Interviewer: The target is a DUF6429 domain-containing protein from Bacillota: MSNNMTVEQAIKELTLLLLYLTSWEEDEPFGKFHRSWKGYDFDVLNELTDENLITGSHKAKSVYLTEQGVEKAKELVEKYLGRNK

The starting nanobody, numbered sequentially rather than by an antibody scheme, is: QWQLVESGGGLVQAGGSLRLSCTASGFIDDGVIVGWYRQTAGNEREWVAFIIGKDWTNYADSVKGRFTISRDNAKNTVYLQMNSLKPEDTAVYYCAAYDPDSGVLSWGQGTPVTVSS

In silico complex, binder last:
């Protein structure tokens, strides 16, 4: 089978989707941002950070979704929650 | 809280460049948003640029392509490189640091920048 997604890649993809679906926007001093709570495997969060999809300090309770992270997450919304079924 | 000290302001001719520095009294980790505001006489402070983490940056439309924000964690310092300066960039520039977890916002005292024609 070509282009099989590993369980690890699937967990990462679904984690980003969950971060987005449970995110909130609120006004902060520098603008509106998508923030989400850290409720997921830290190794996966680190991978998403390394890919510039989320950002935040190691010690923070929440993360920000970057513009790239929000764009990718919107693709995942269509993939998992789209009308194709 | 941080005590923030700006430096690098001054008088410059239009088309010139300045580099502003913001040095914090304590360590600013990657989860803290650091950025710059500016204020002209009789107006509210306006947002200019910010950095989150190592390299997630954003800019006001009026400075995009001319200004660059960066950080040097070894020096506990954030920079604003201002190129192609225009008279309308004349303002007092304020460094600010925001911790989204605690809601704490710290300001510097400001550094004046004057761009002459």

Designer: Every structure and binding outcome here is predicted by computation, not measured.

Interviewer: Does the variant with binder Ile52 to Tyr and Trp56 to Phe retain less affinity than the starting design?

Designer: No, predicted affinity is about the same, so the starting design remains the incumbent. In CDR2, both positions lose target Phe33. The smaller Phe56 also gives up target Tyr64 and Leu65, while Tyr52 adds target Gly56, so the replacements may partly offset each other.

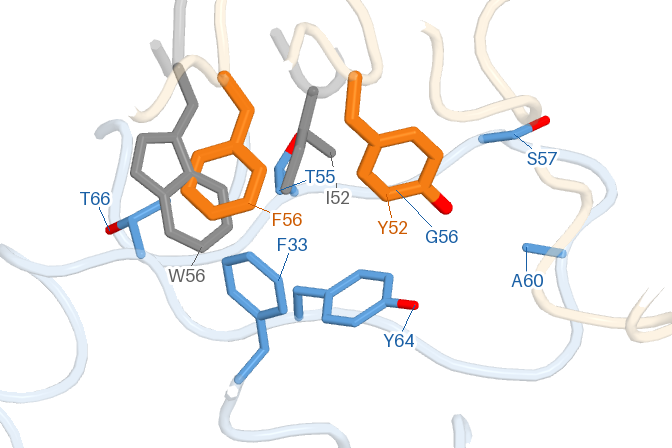
Ile52 to Tyr and Trp56 to Phe near target Phe33, Thr55 and Tyr64, with old side chains gray, new ones orange and target residues blue. These views use one predicted model apiece and draw its polar contacts as dashes; the text goes by what most predictions agree on, which may be fewer bonds.

Interviewer: Do Lys54 to Gln and Asn58 to Gly improve affinity?

Designer: Yes, predicted affinity improves greatly, making this the incumbent. Neither new CDR2 residue holds a steady contact, and the old Asn58 only grazes target Glu67. Binder Tyr37 shifts its hydrogen bond from the backbone of target Pro29 to that of Phe30, and binder Ile52 loses target Thr55. These contacts don't explain so large a gain.

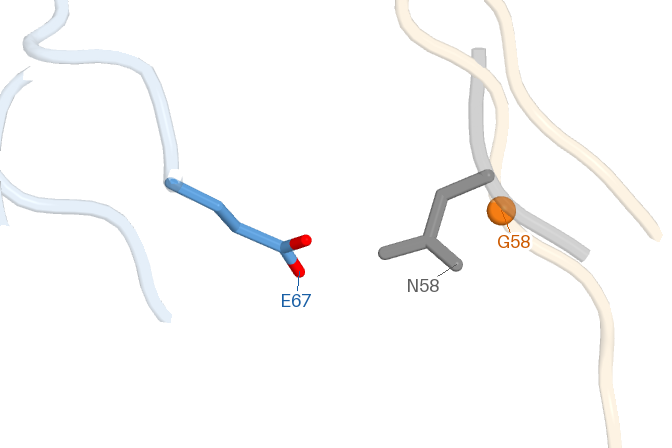
Asn58 to Gly beside target Glu67.

Interviewer: Evaluate Leu105 to Val: better binder, worse binder, or equivalent?

Designer: Equivalent in the prediction, so leucine stays. The shorter CDR3 side chain scarcely reaches target Pro29, and binder Asp101 loses its salt bridge to target Arg35 and hydrogen bond to Ser62. Those interactions appear dispensable here.

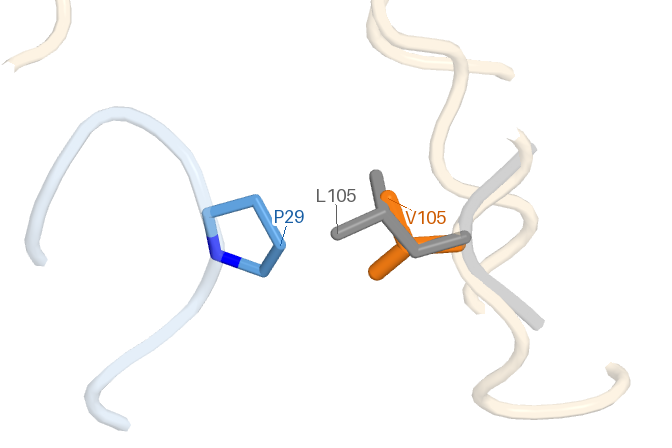
Leu105 to Val beside target Pro29.

Interviewer: Does the Phe50 to Lys variant retain less affinity than the incumbent?

Designer: Yes, it is predicted to retain far less. This CDR2 phenylalanine lies against target Phe30 and Phe33, and with lysine the binder cannot be placed reliably. Putting a charge against those nonpolar rings is probably costly, since it must shed water without gaining a partner.

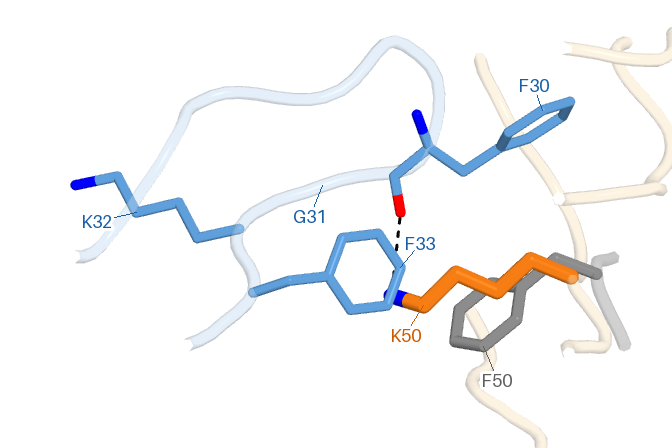
Phe50 to Lys near target Phe30 and Phe33.

Interviewer: Can you tell me whether Ile52 to Asn improves affinity?

Designer: Yes, modelled affinity improves, and this becomes the incumbent. Isoleucine's packing against target Phe33 and Tyr64 gives way to a hydrogen bond with target Thr55. Binder Gln54 now bonds to that threonine too, suggesting that amides suit this polar edge of the aromatic patch. Binder Tyr37 returns its hydrogen bond to the backbone of target Pro29.

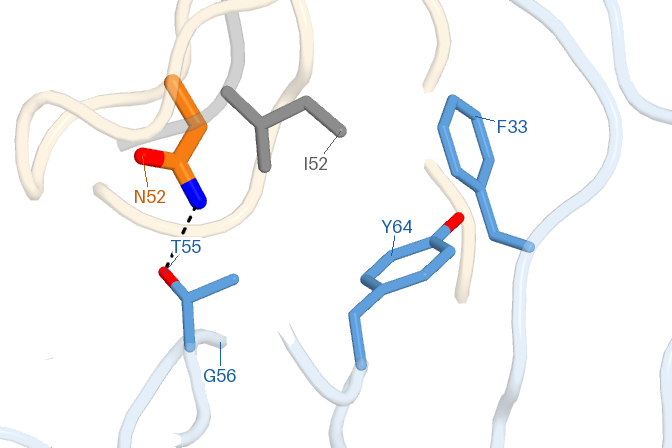
Ile52 to Asn among target Phe33, Thr55 and Tyr64.

Interviewer: How about Gln54 to Lys with Asp55 to Arg: better, worse or equivalent?

Designer: A worse binder, by prediction. Position 54 loses its hydrogen bonds to target Thr55 and the Gly56 backbone. Its CDR2 neighbour Arg55 bonds to the backbone of target Asp50, and binder Trp56 to target Glu67, but apparently these don't compensate.

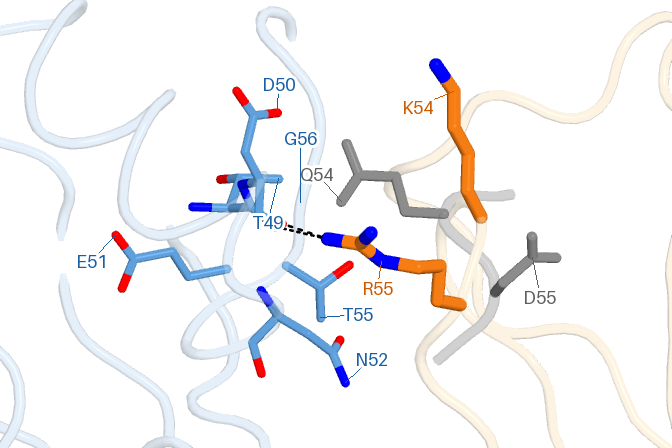
Gln54 to Lys and Asp55 to Arg near target Asp50, Thr55 and Gly56.

Interviewer: Does Ala96 to Leu leave less affinity than the incumbent has?

Designer: No, computed affinity is about level, and alanine stays. At the base of CDR3, leucine rests against target Phe30, which alanine only brushes. Binder Tyr98 loses that same ring, so one contact may simply substitute for another.

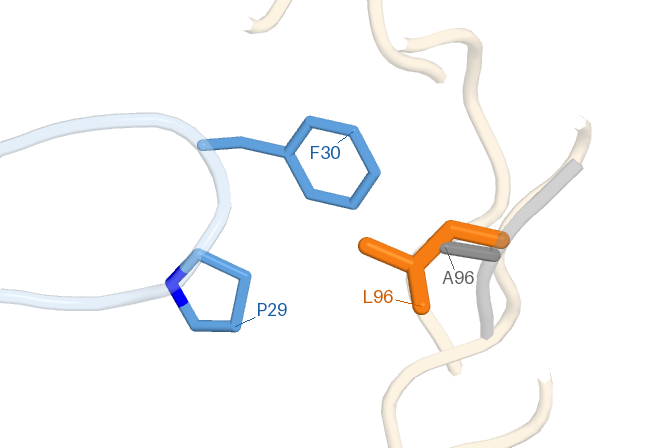
Ala96 to Leu near target Pro29 and Phe30.

Interviewer: Does affinity improve with Asn52 to Leu and Gln54 to Lys?

Designer: No, predicted affinity drops. Leucine lies against target Thr55 and Tyr64, but the pair's hydrogen bonds to target Thr55 and Gly56 disappear. Extra packing seems a poor exchange for them, though neither replacement can be blamed alone.

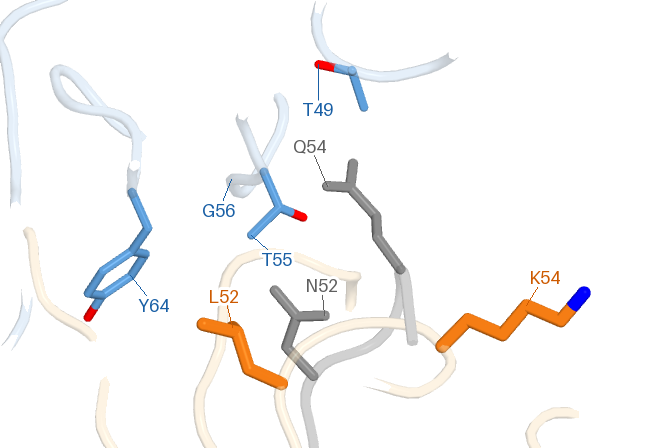
Asn52 to Leu and Gln54 to Lys near target Thr55, Gly56 and Tyr64.

Interviewer: Evaluate Gly31 to Arg with Gly35 to His: better, worse or equivalent?

Designer: Far worse in the prediction, with no dependable binding arrangement. In CDR1, Gly31 skims target Gly56 and Ser57, and Gly35 skims target Phe30. One of the larger side chains may not fit, or may disturb the binder's own shape, but the pair doesn't reveal which.

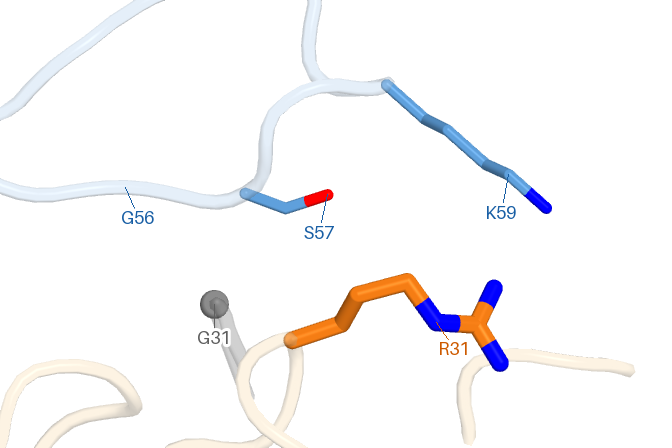
Gly31 to Arg, overlaid on the incumbent's pose, near target Gly56, Ser57 and Lys59.

Interviewer: Does the variant with Asn52 to Thr and Tyr98 to Phe retain less affinity?

Designer: Yes, far less, as modelled. Threonine keeps the hydrogen bond to target Thr55, while Phe98 in CDR3 keeps target Glu28 and Pro29 but loses Phe30. Binder Asp29 also loses its bond to target Ser57, and binder Asp101 leaves target Ala60. Such modest changes don't fully explain the size of the drop.

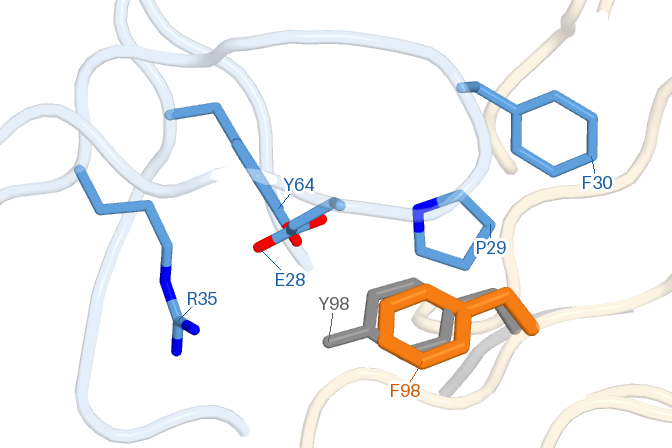
Tyr98 to Phe near target Glu28, Pro29 and Phe30.

Interviewer: Does Phe50 to Ile improve affinity?

Designer: No, it is expected to drop. Isoleucine still meets target Phe30 and Phe33, so being hydrophobic is apparently not enough. A broad, flat ring probably fits those aromatic neighbours better than a branched chain does.

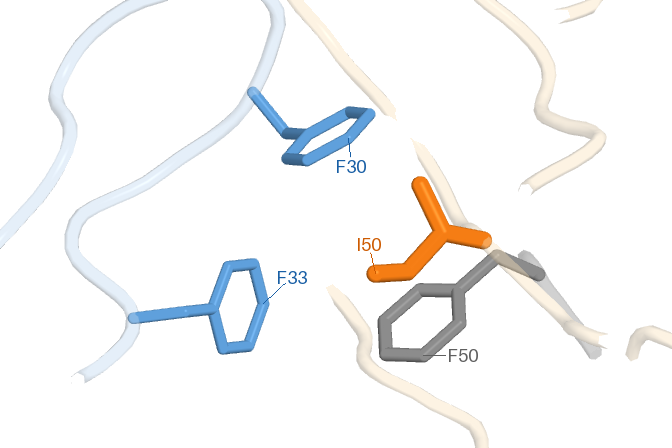
Phe50 to Ile beside target Phe30 and Phe33.

Interviewer: Is Val34 to Ile better, worse or equivalent?

Designer: Equivalent by prediction, so valine stays. Either side chain at this CDR1 position makes only glancing contact with target Phe30, and the extra carbon seems to add nothing to the interface.

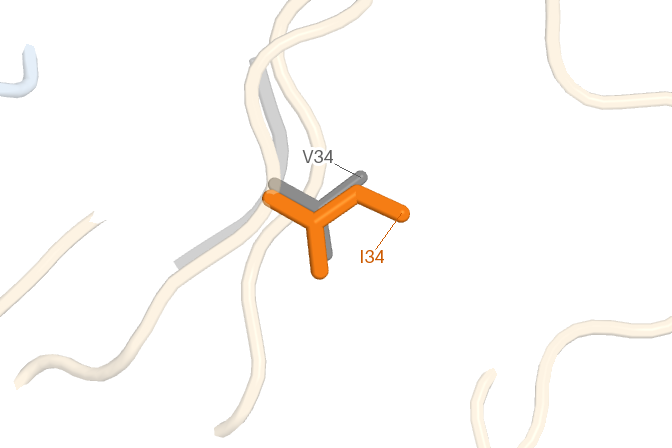
Val34 to Ile, with no target residue close enough to draw.

Interviewer: Do Trp56 to His and Asp101 to Met leave less affinity than the incumbent has?

Designer: Yes, predicted affinity is lower. Histidine keeps target Thr55 and Thr66 but loses Phe33 and Tyr64. In CDR3, Met101 keeps target Ala60 and adds Lys59, which also forms a salt bridge with binder Asp29. Losing tryptophan's wide aromatic surface may outweigh those gains, though its effect isn't isolated.

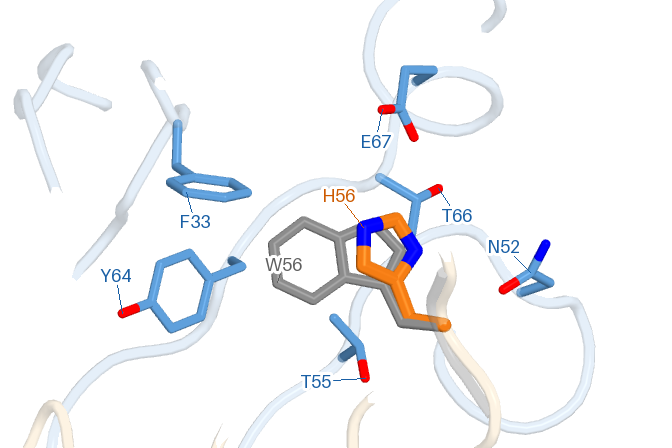
Trp56 to His among target Phe33, Thr55, Tyr64 and Thr66.

Interviewer: Can you tell me whether Trp56 to Phe with Leu105 to Tyr improves affinity?

Designer: No, computed affinity falls sharply. Phe56 loses target Tyr64, and Tyr105 gives up leucine's contact with target Pro29. Binder Tyr98 gains a hydrogen bond to target Glu28 but leaves Phe30. Phe56 is tolerated alongside Tyr52 in the starting design, so the bulky Tyr105 or the different background may matter.

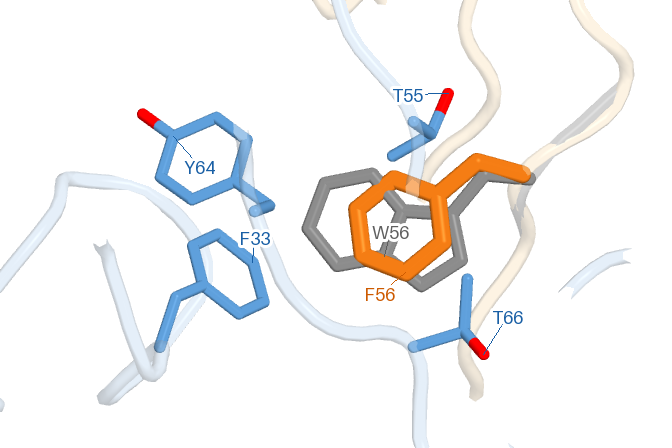
Trp56 to Phe among target Phe33, Thr55, Tyr64 and Thr66.

Interviewer: Evaluate Gly31 to Leu with Gln54 to Asn: better, worse or equivalent?

Designer: Equivalent as modelled, so neither is kept. Asparagine preserves the hydrogen bonds to target Thr55 and Gly56, suggesting a shorter amide can serve. Leucine settles against target Gly56, Ala60 and Tyr64, so there is room at position 31, yet the added contacts bring no net gain.

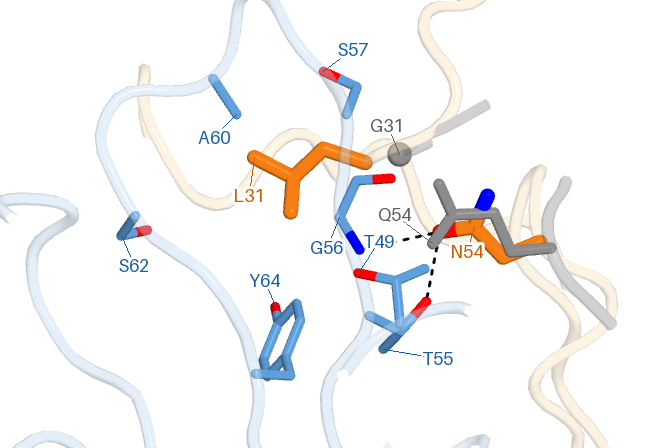
Gly31 to Leu and Gln54 to Asn near target Thr55, Gly56, Ala60 and Tyr64.

Interviewer: Does the variant with Asp29 to Glu and Gly35 to Arg retain less affinity?

Designer: Yes, far less is predicted, and no trustworthy complex emerges. In the incumbent's CDR1, Asp29 hydrogen-bonds to target Ser57, and Gly35 sits near target Phe30. Both variants that enlarge position 35 fare badly, which suggests little room there, although each carries another replacement.

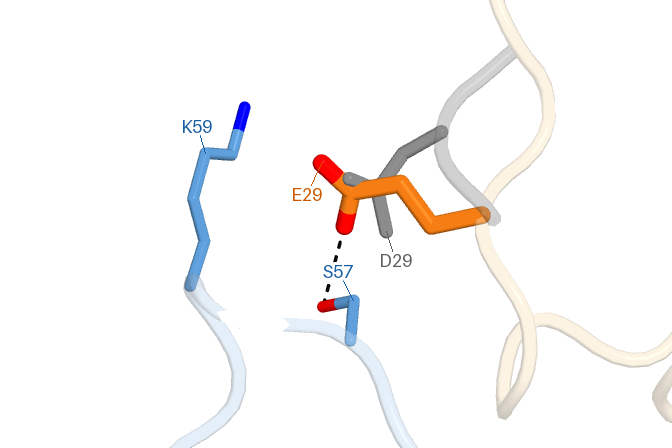
Asp29 to Glu near target Ser57 and Lys59.

Interviewer: Do Ile28 to Leu and Gln54 to Arg improve affinity?

Designer: No, predicted affinity is steady, and the incumbent stands. Position 28 in CDR1 has no lasting target contact either way. Arg54 trades glutamine's hydrogen bonds for a salt bridge with target Asp50. Lysine finds no steady partner there, so having a polar partner may matter more than the charge itself.

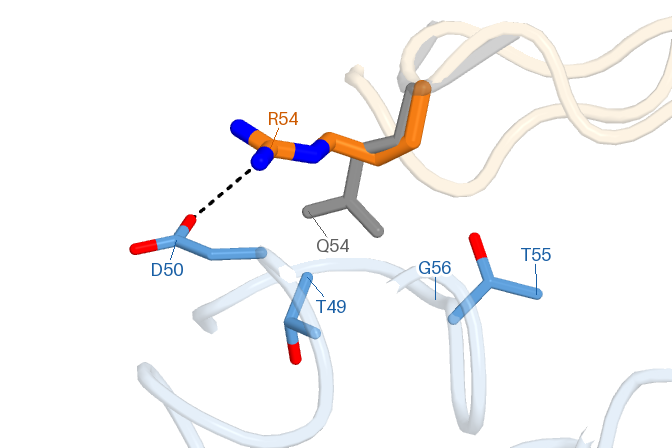
Gln54 to Arg near target Asp50, Thr55 and Gly56.

Interviewer: And Tyr98 to Met with Asp101 to Glu: better, worse or equivalent?

Designer: A better binder by prediction, and the new incumbent. Met98 keeps target Pro29 while releasing Glu28 and Phe30. The longer Glu101 moves from target Ala60 to Lys59, a complementary charge, though the modelled contact is packing rather than a salt bridge. Binder Asp29 and Pro100 now rest against target Ser57, and binder Gln54 against target Thr49. CDR3 may sit more comfortably, but the credit belongs to the pair.

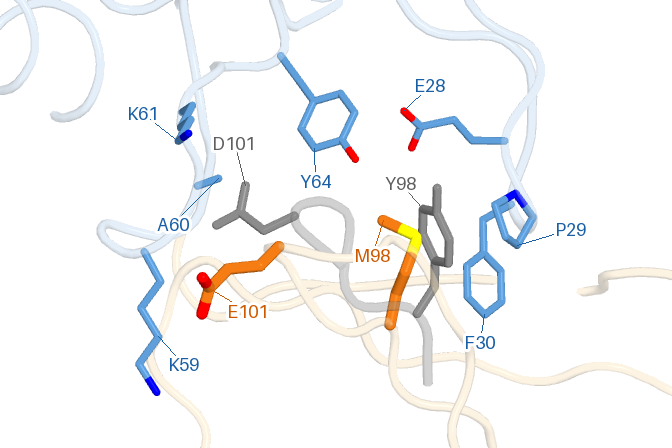
Tyr98 to Met and Asp101 to Glu near target Pro29, Phe30, Lys59 and Ala60.

Interviewer: Does the Val104 to Asp variant retain less affinity than the incumbent?

Designer: No, it is predicted to retain about the same, and valine stays. Neither residue at this CDR3 position steadily engages the target, which probably explains why the added charge is tolerated.

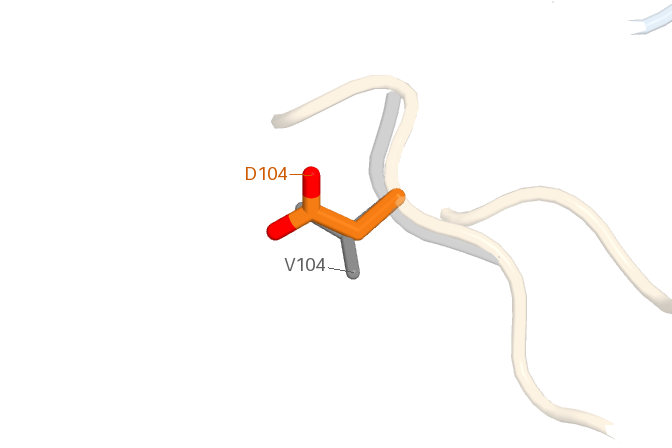
Val104 to Asp, with no target residue near enough to show.

Interviewer: Which design is best overall?

Designer: The one carrying Ile52 to Asn, Lys54 to Gln, Asn58 to Gly, Tyr98 to Met and Asp101 to Glu. It is predicted to bind far better than the starting design, with a confidently modelled interface.

Its sequence is: QWQLVESGGGLVQAGGSLRLSCTASGFIDDGVIVGWYRQTAGNEREWVAFINGQDWTGYADSVKGRFTISRDNAKNTVYLQMNSLKPEDTAVYYCAAMDPESGVLSWGQGTPVTVSS

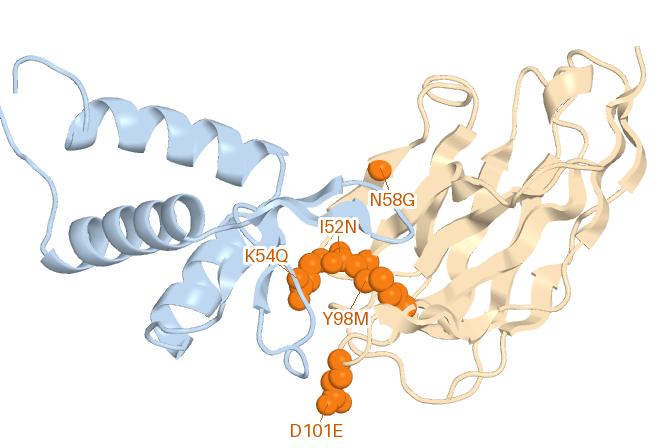
The whole final complex, with the target pale blue, the binder pale orange and side chains that differ from the start as orange spheres.

Interviewer: What does this target want from a binder?

Designer: The predictions favor a hydrophobic, largely aromatic face over target Pro29, Phe30, Phe33 and Tyr64. The clearest case is binder Phe50, where the ring outperforms both isoleucine and lysine. Binder Trp56 spans target Phe33, Thr55, Tyr64 and Thr66 and looks worth keeping, though it is only replaced in pairs. Binder Ile33 and the framework's Tyr37 and Trp47 complete that face, but their importance is untested.

Beside it, they favor polar partners for target Thr55 and the Gly56 backbone: asparagine at binder position 52 and glutamine at 54, which arrives together with Gly58. Asparagine or arginine at 54 also appears acceptable. In CDR3, they favor Met98 and Glu101 together, against target Pro29 and Lys59, while binder Asp29 in CDR1 hydrogen-bonds to target Ser57.

They argue against losing the ring at binder position 50 and, from paired replacements only, against lysine at 54, bulk at 35, Thr52 with Phe98, and Phe56 with Tyr105. More contact is not itself a gain: variants with added packing at binder positions 31 or 96 leave predicted affinity about where it is.